Q: The target is a DUF7674 family protein from the Chryseobacterium group.

Target sequence: MNKLNEEKAVEYIKQSFPKMESEIFSISGEHNFGCVLQLMVDRTKMLLDESNLFEIIEVIKKTEWIYKNGNSYVRYMIENIFVLCFNSLKKRAQTQQWKIIEQEICSDFLTIYNHQTQNNKMINSNY

Starting minibinder sequence: MRRRRRRSREDEELEEEFRAYRKRAFDFIYERGPGGDFDAMSPEDREEIELFFRLYRIWVDRFD

Modelled complex:
């Protein structure tokens, strides 16, 4: 069973989103998955500002595919960078925009997101 | 009308410091990551990555 490592995950992102290729090339170490995931987050916020929900959903679905097929490290990084941004998207989105996006998020990502939201409340309460 | 609250100079400086720290952490993870295999990573490096993401979650919640 061969799972995607960070190099293969970045190649999949480049193939899925050709417009990101130049941005990915310009970061140090083009297979730096953390930096690439941060570019994906930044792109998702830009698309929300443009009200381009269709492309946001495409970003989410492609990332869900990577997560499903990724090794433990790829999955960990997606959880802690990409899925973590869902709270930011929800806060920035109009209520109807978020409802549309949320309907397309897979159960795995929603479960992770809900756990992150519960943990965040516990940290803020103790902090 | 969608209106973003103006950020203070202090908030902008803190966010820049976080972005610099995040970049260094991602570079550290990339340089030390054994092709993305946590099982091959030293316990010390793994602990550092986990600590970073604990702090990262706090910063993302504050600035997003």
């Amino acid at each position: 069973m061969n799972k995607l490592n960070e190099e293969k995950a970045v190649e999949y992102i480049k193939q899925s989103f050709p417009k990101m290729e130049s941005e990915i090339f310009s970061i140090s170490g083009e297979h730096n998955f953390g930096c690439v995931l941060q570019l994906m987050v930044d792109r998702t916020k830009m698309l929300l500002d443009e009200s381009n929900l269709f492309e946001i959903i495409e970003v989410i679905k492609k990332t869900e595919w990577i997560y499903k097929n990724g090794n433990s490290y790829v999955r960990y990084m997606i959880e802690n960078i990409f899925v973590l941004c869902f709270n930011s998207l929800k806060k920035r989105a109009q209520t109807q925009q978020w409802k549309i996006i949320e309907q397309e998020i897979c159960s795995d990502f929603l479960t992770i997101y809900n756990h992150q939201t519960q943990n965040n409340k516990m940290i803020n309460s103790n902090y | 009308m969608r209106r973003r609250r103006r950020r203070s100079r202090e908030d902008e400086e803190l966010e820049e410091e976080f972005r610099a720290y995040r970049k260094r952490a991602f570079d550290f993870i990339y340089e030390r990551g054994p092709g993305g295999d946590f099982d091959a990573m030293s316990p010390e490096d793994r602990e550092e990555i986990e600590l970073f993401f604990r702090l990262y979650r706090i910063w993302v919640d504050r600035f997003d």

A: Every structure and effect described here is computed, and none has been confirmed by experiment.

Q: Is predicted binding better after R22Y, or not?

A: Not better; it is about the same. In the binder's first helix, R22 hydrogen-bonds to target Q38 and rests against it, while tyrosine keeps only the packing. Elsewhere, binder R19 and D64 gain salt bridges to target D42 and R92, and binder V60 loses target L84. These changes may offset one another. The starting design remains the reference, the best so far, on which each new design is built.

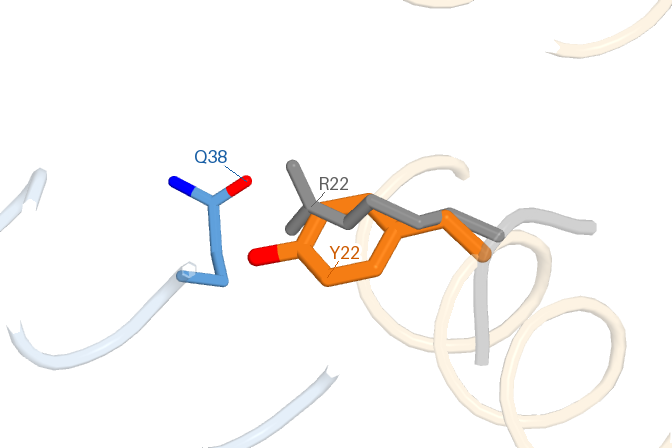
R22Y beside target Q38, with the old side chain in gray, the new one in orange and target residues in blue. Only one of the repeated predictions is pictured each time, with dashes for its possible hydrogen bonds; the text counts only contacts that most of the models share.

Q: Would you expect F26A to help this binder engage the target?

A: No, it should hinder engagement. F26, in the first helix, lies against target G34, C35 and I81, and its backbone hydrogen-bonds to target N32. With alanine, the binder cannot be placed reliably. A methyl group probably leaves empty the space that the ring fills.

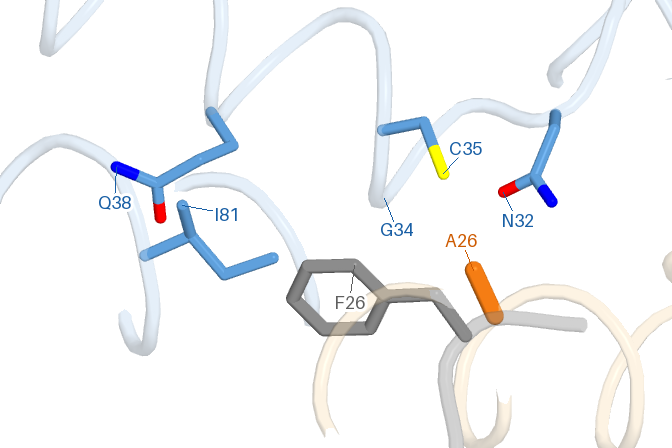
F26A overlaid on the reference pose, with target N32, G34, C35, Q38 and I81.

Q: True or false: relative to the reference, F26M with D37M would favor binding in the model.

A: False; the pair would disfavor it, and the pose becomes uncertain. Methionine is hydrophobic but flexible, and may not replace the flat ring against target G34, C35 and I81. Binder D37, in the loop between the helices, only grazes target Y73, but its share of the loss cannot be separated out.

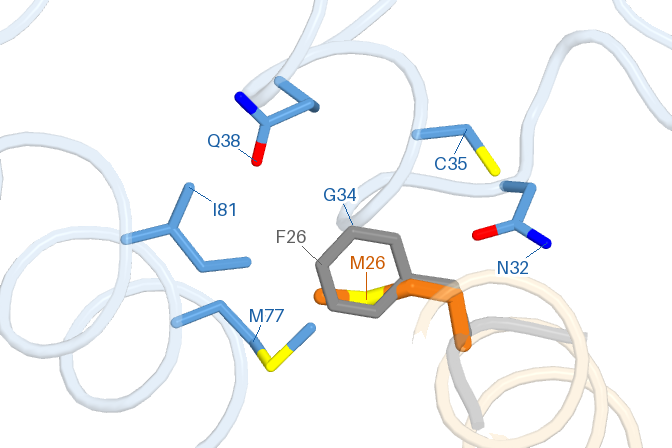
F26M with target N32, G34, C35, Q38, M77 and I81.

Q: What happens to predicted binding in the design with F38I and I58W?

A: It goes up, and this design becomes the reference. In the binder's loop, I38 lies against target Y73 and Y76, as the phenylalanine does. Position 58, in the second helix, has no lasting target contact with either side chain. Binder Y56 gains packing against target Q38 and C85, so the second helix may seat better, but neither mutation can be credited alone.

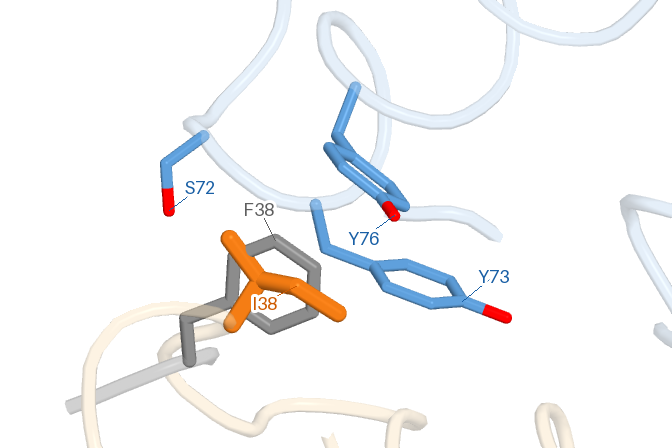
F38I with target S72, Y73 and Y76.

Q: Does G36L improve predicted binding, or not?

A: It does not; binding is predicted to be worse. Loop residue G36 only brushes target Y73, whereas leucine packs against it. Binder P34 also reaches target E6, but binder Y56 loses its packing on target Q38. Glycine allows backbone shapes that leucine resists, so the added contact may come at a cost to the loop.

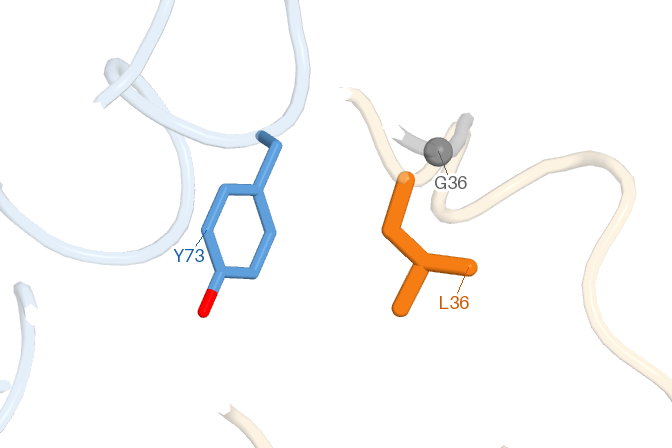
G36L beside target Y73.

Q: Would you expect D64L to help?

A: No, it should hinder engagement severely. D64, the binder's last residue, only skims target S88 and R92 in the reference, yet leucine leaves no dependable pose. Such light contact does not explain so large a loss. Charge may matter, since the aspartate forms a salt bridge with target K45 in the starting design.

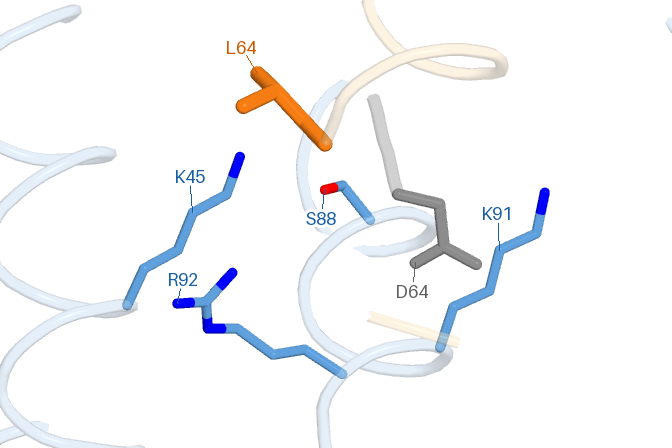
D64L overlaid on the reference pose, with target K45, S88, K91 and R92.

Q: True or false: F26T would favor binding over the reference in the model.

A: False; it would disfavor it. Phenylalanine covers target G34, C35, Q38 and I81, while threonine touches target H31 instead and the pose shifts. Binder Y30 picks up target E6 and Y73 but leaves N32, binder D27 loses its hydrogen bond to target N32, and binder I29 leaves target M77. The large ring seems to hold the first helix in register.

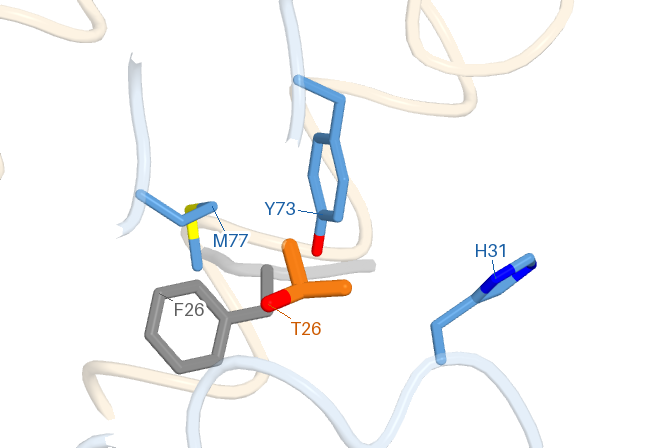
F26T with target H31, Y73 and M77, the old binder overlaid on the new pose.

Q: What happens to binding in the Y30I design?

A: It likely drops sharply. Y30, late in the first helix, rests on target loop residues H31 and N32. Isoleucine yields no trustworthy pose. A nonpolar side chain that branches near the backbone may be a poor match for this polar loop.

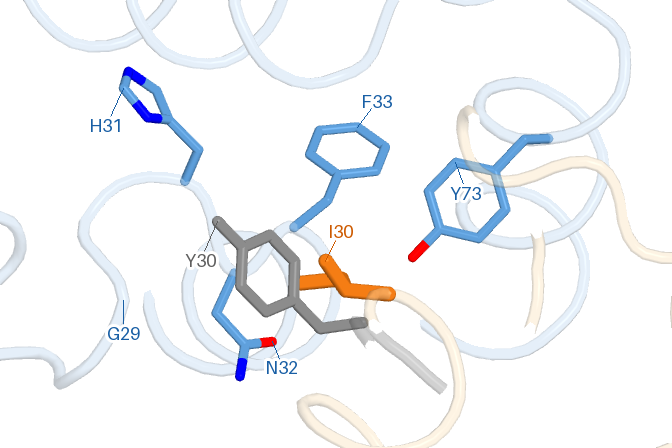
Y30I overlaid on the reference pose, with target H31, N32, F33 and Y73.

Q: Is predicted binding better after Y30V, or not?

A: Not better. It is worse, though less so than with isoleucine. Valine keeps the contact with target N32 but loses H31, while binder G36 gains a backbone hydrogen bond with target Y73. Like isoleucine, valine lacks tyrosine's reach and polar tip. The contacts do not show why it fares less badly.

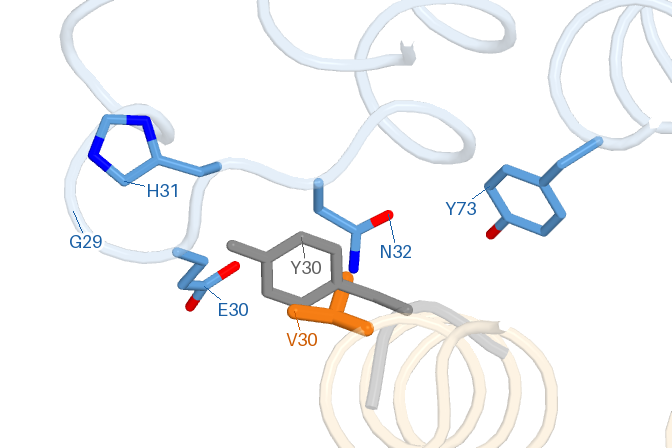
Y30V with target H31, N32 and Y73.

Q: Would you expect D27S to help the binder engage?

A: No, it should be a major hindrance. From the first helix, D27 hydrogen-bonds to target N32, and with serine the binder's placement is uncertain. Serine can form hydrogen bonds too, but it is shorter and uncharged, so it may fail to hold the asparagine as a carboxylate does.

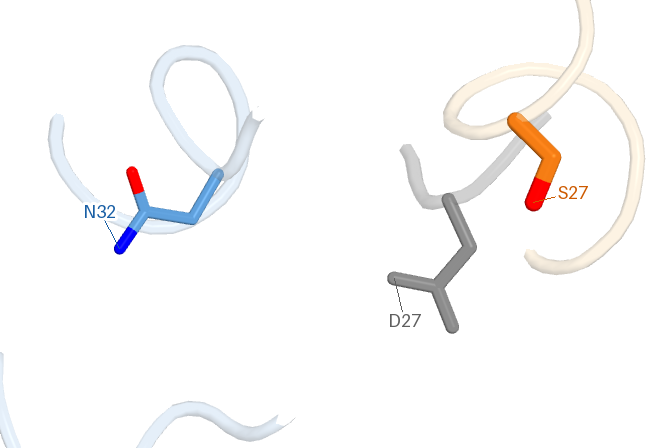
D27S beside target N32.

Q: True or false: compared with the reference, F53Y would favor predicted binding.

A: False; it would strongly disfavor it. F53, in the second helix, nestles against target Y76, N80 and I81. Tyrosine adds only a hydroxyl, yet no convincing pose emerges. The site may lack room for that group, or a partner for it once buried.

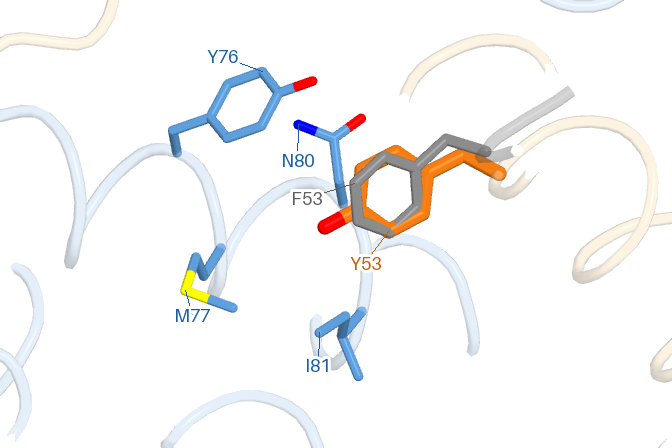
F53Y with target Y76, M77, N80 and I81.

Q: What happens to binding with F53L?

A: It likely falls a long way, again without a reliable pose. Leucine stays hydrophobic but lacks the broad face that phenylalanine presents to target Y76, N80 and I81. Together with the tyrosine result, this suggests a site that is particular about shape.

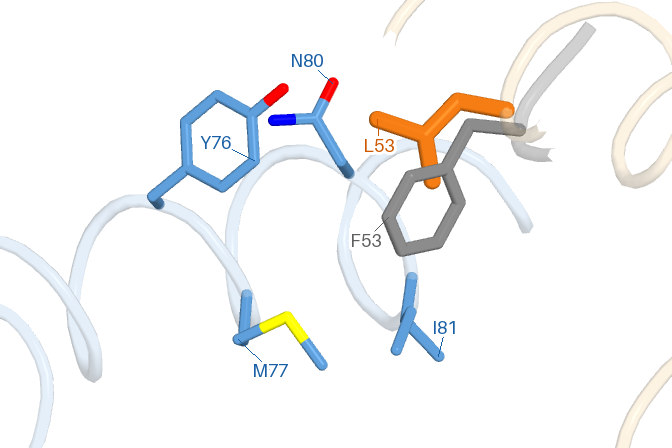
F53L with target Y76, M77, N80 and I81.

Q: Is predicted binding better after R22H, or not?

A: No, it is much worse. Binder R22 leans on target Q38, and histidine leaves the pose unresolved. Since tyrosine is tolerated here in the starting design, positive charge seems dispensable. Reach may matter more, and histidine is shorter than both.

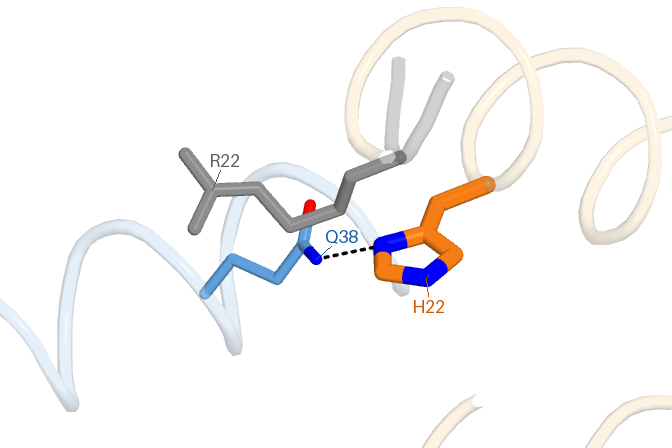
R22H beside target Q38.

Q: Would you expect R22E with I49V to help?

A: No, the pair should hinder engagement greatly, and no firm pose is found. Glutamate shortens the side chain facing target Q38 and reverses its charge. In the second helix, valine trims a carbon from I49, which touches target Y76. Either mutation, or both, could be responsible.

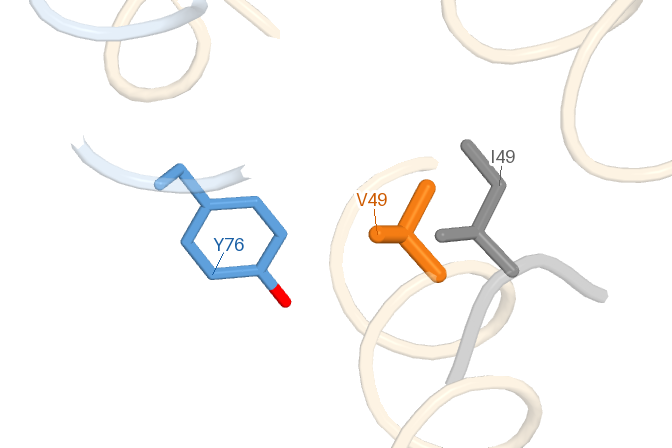
I49V beside target Y76.

Q: True or false: relative to the reference, Y30Q would favor binding in the model.

A: True, and this design becomes the reference, keeping F38I and I58W. Where tyrosine rests on target H31 and N32, glutamine hydrogen-bonds to the H31 backbone and still packs against N32. Its slender chain and amide tip seem to suit the loop's exposed backbone, offering a bond that isoleucine and valine side chains cannot make.

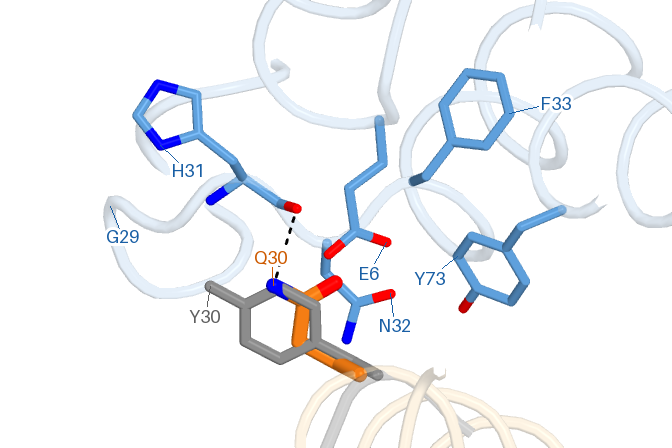
Y30Q with target H31, N32, F33 and Y73.

Q: What happens to binding in the Y56W design?

A: It likely goes down steeply. From the second helix, Y56 hydrogen-bonds to target Q38 and lies against I81, L84 and C85. Tryptophan keeps only L84. Binder V60 also loses target C85, and binder P34 loses target Y73. The wider ring has no hydroxyl and probably cannot settle into the same space.

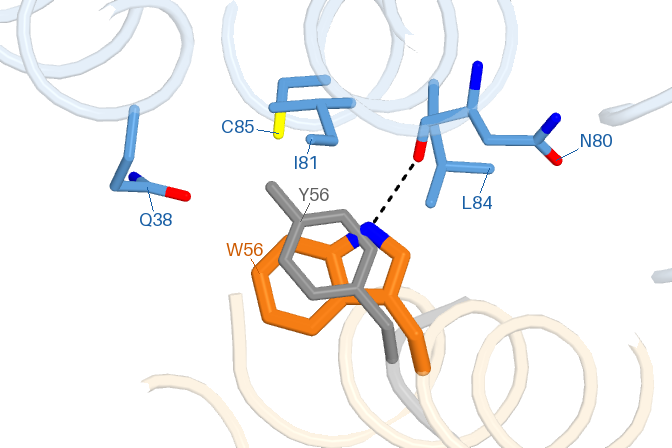
Y56W with target Q38, N80, I81, L84 and C85.

Q: Is predicted binding better after F26E, or not?

A: No, it is far worse. Glutamate hydrogen-bonds to target Y73 and the G34 backbone and touches M77, but gives up the ring's packing on G34, C35, Q38 and I81. Binder R22 gains contacts with target G34, Q38 and I81, while binder K23, D27 and I29 lose target C35, N32 and M77, respectively. The new hydrogen bonds apparently cannot pay for putting a charge on a largely nonpolar patch.

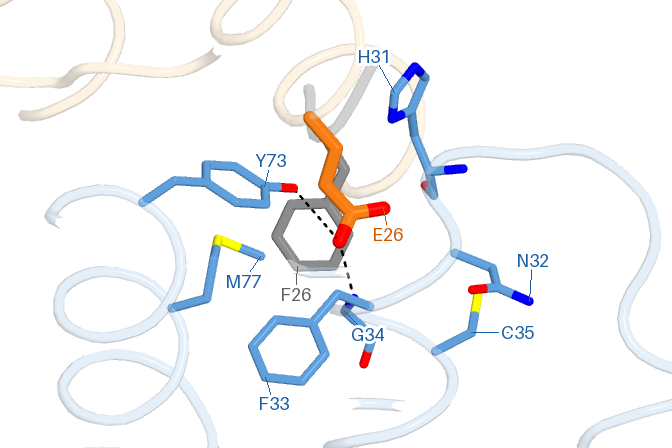
F26E with target N32, G34, C35, Y73 and M77, the old binder overlaid on the new pose.

Q: Would you expect G33V to help this binder engage the target?

A: Yes, it should help a great deal, making this the new reference. In the binder's loop, G33 hardly reaches target Y73, whereas valine packs against the ring. Binder P34 loses its contact with that tyrosine, but binder Q30 gains a hydrogen bond to it and binder G36 bonds with it backbone to backbone. Valine may both fill a gap and steady the loop.

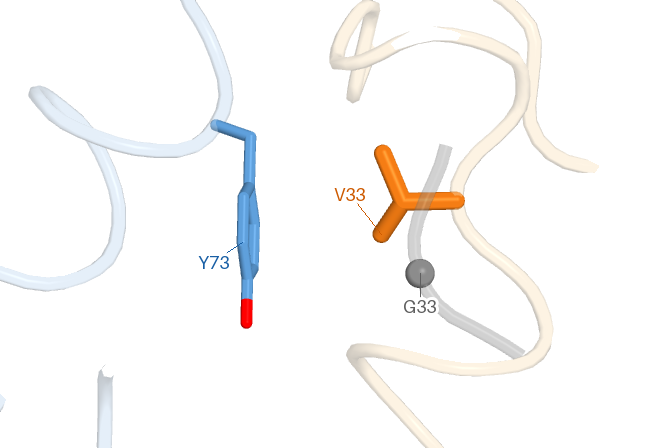
G33V beside target Y73.

Q: Which design is best overall?

A: The one carrying Y30Q, G33V, F38I and I58W. It has a confidently modelled interface and is predicted to bind far better than the starting design.

Final sequence: MRRRRRRSREDEELEEEFRAYRKRAFDFIQERVPGGDIDAMSPEDREEIELFFRLYRWWVDRFD

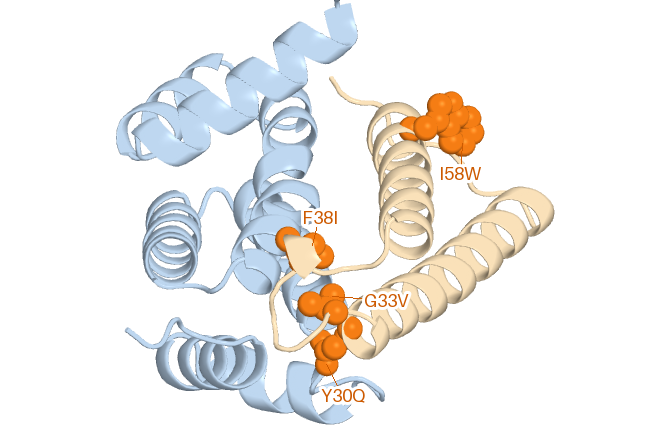
The final complex, with the target in pale blue, the binder in pale orange and the side chains that differ from the start as orange spheres.

Q: What does this target want from a binder?

A: The predictions favor an aromatic core. Binder F26 covers target G34, C35, M77 and I81, binder F53 meets target Y76, M77, N80 and I81, and binder Y56 lies on target I81 and L84 while hydrogen-bonding to Q38. Binder I29, I49, R57 and V60 add packing around them.

At the target's polar loop, they favor hydrogen bonding, with aspartate at binder position 27 for target N32 and glutamine at 30 for the H31 and F33 backbone. Around target Y73, they favor valine at binder position 33 and glycine at 36. Isoleucine fits at 38, although its benefit is not separated from that of I58W. Position 22 seems to need a long side chain facing target Q38, and position 64 an aspartate that can pair with target K45.

The predictions argue against shrinking or charging F26, swapping F53 or Y56 even for similar residues, shortening R22 or D27, placing branched hydrophobic side chains at 30, and putting leucine at 36 or 64. New contacts appear to pay only when the aromatic core stays seated.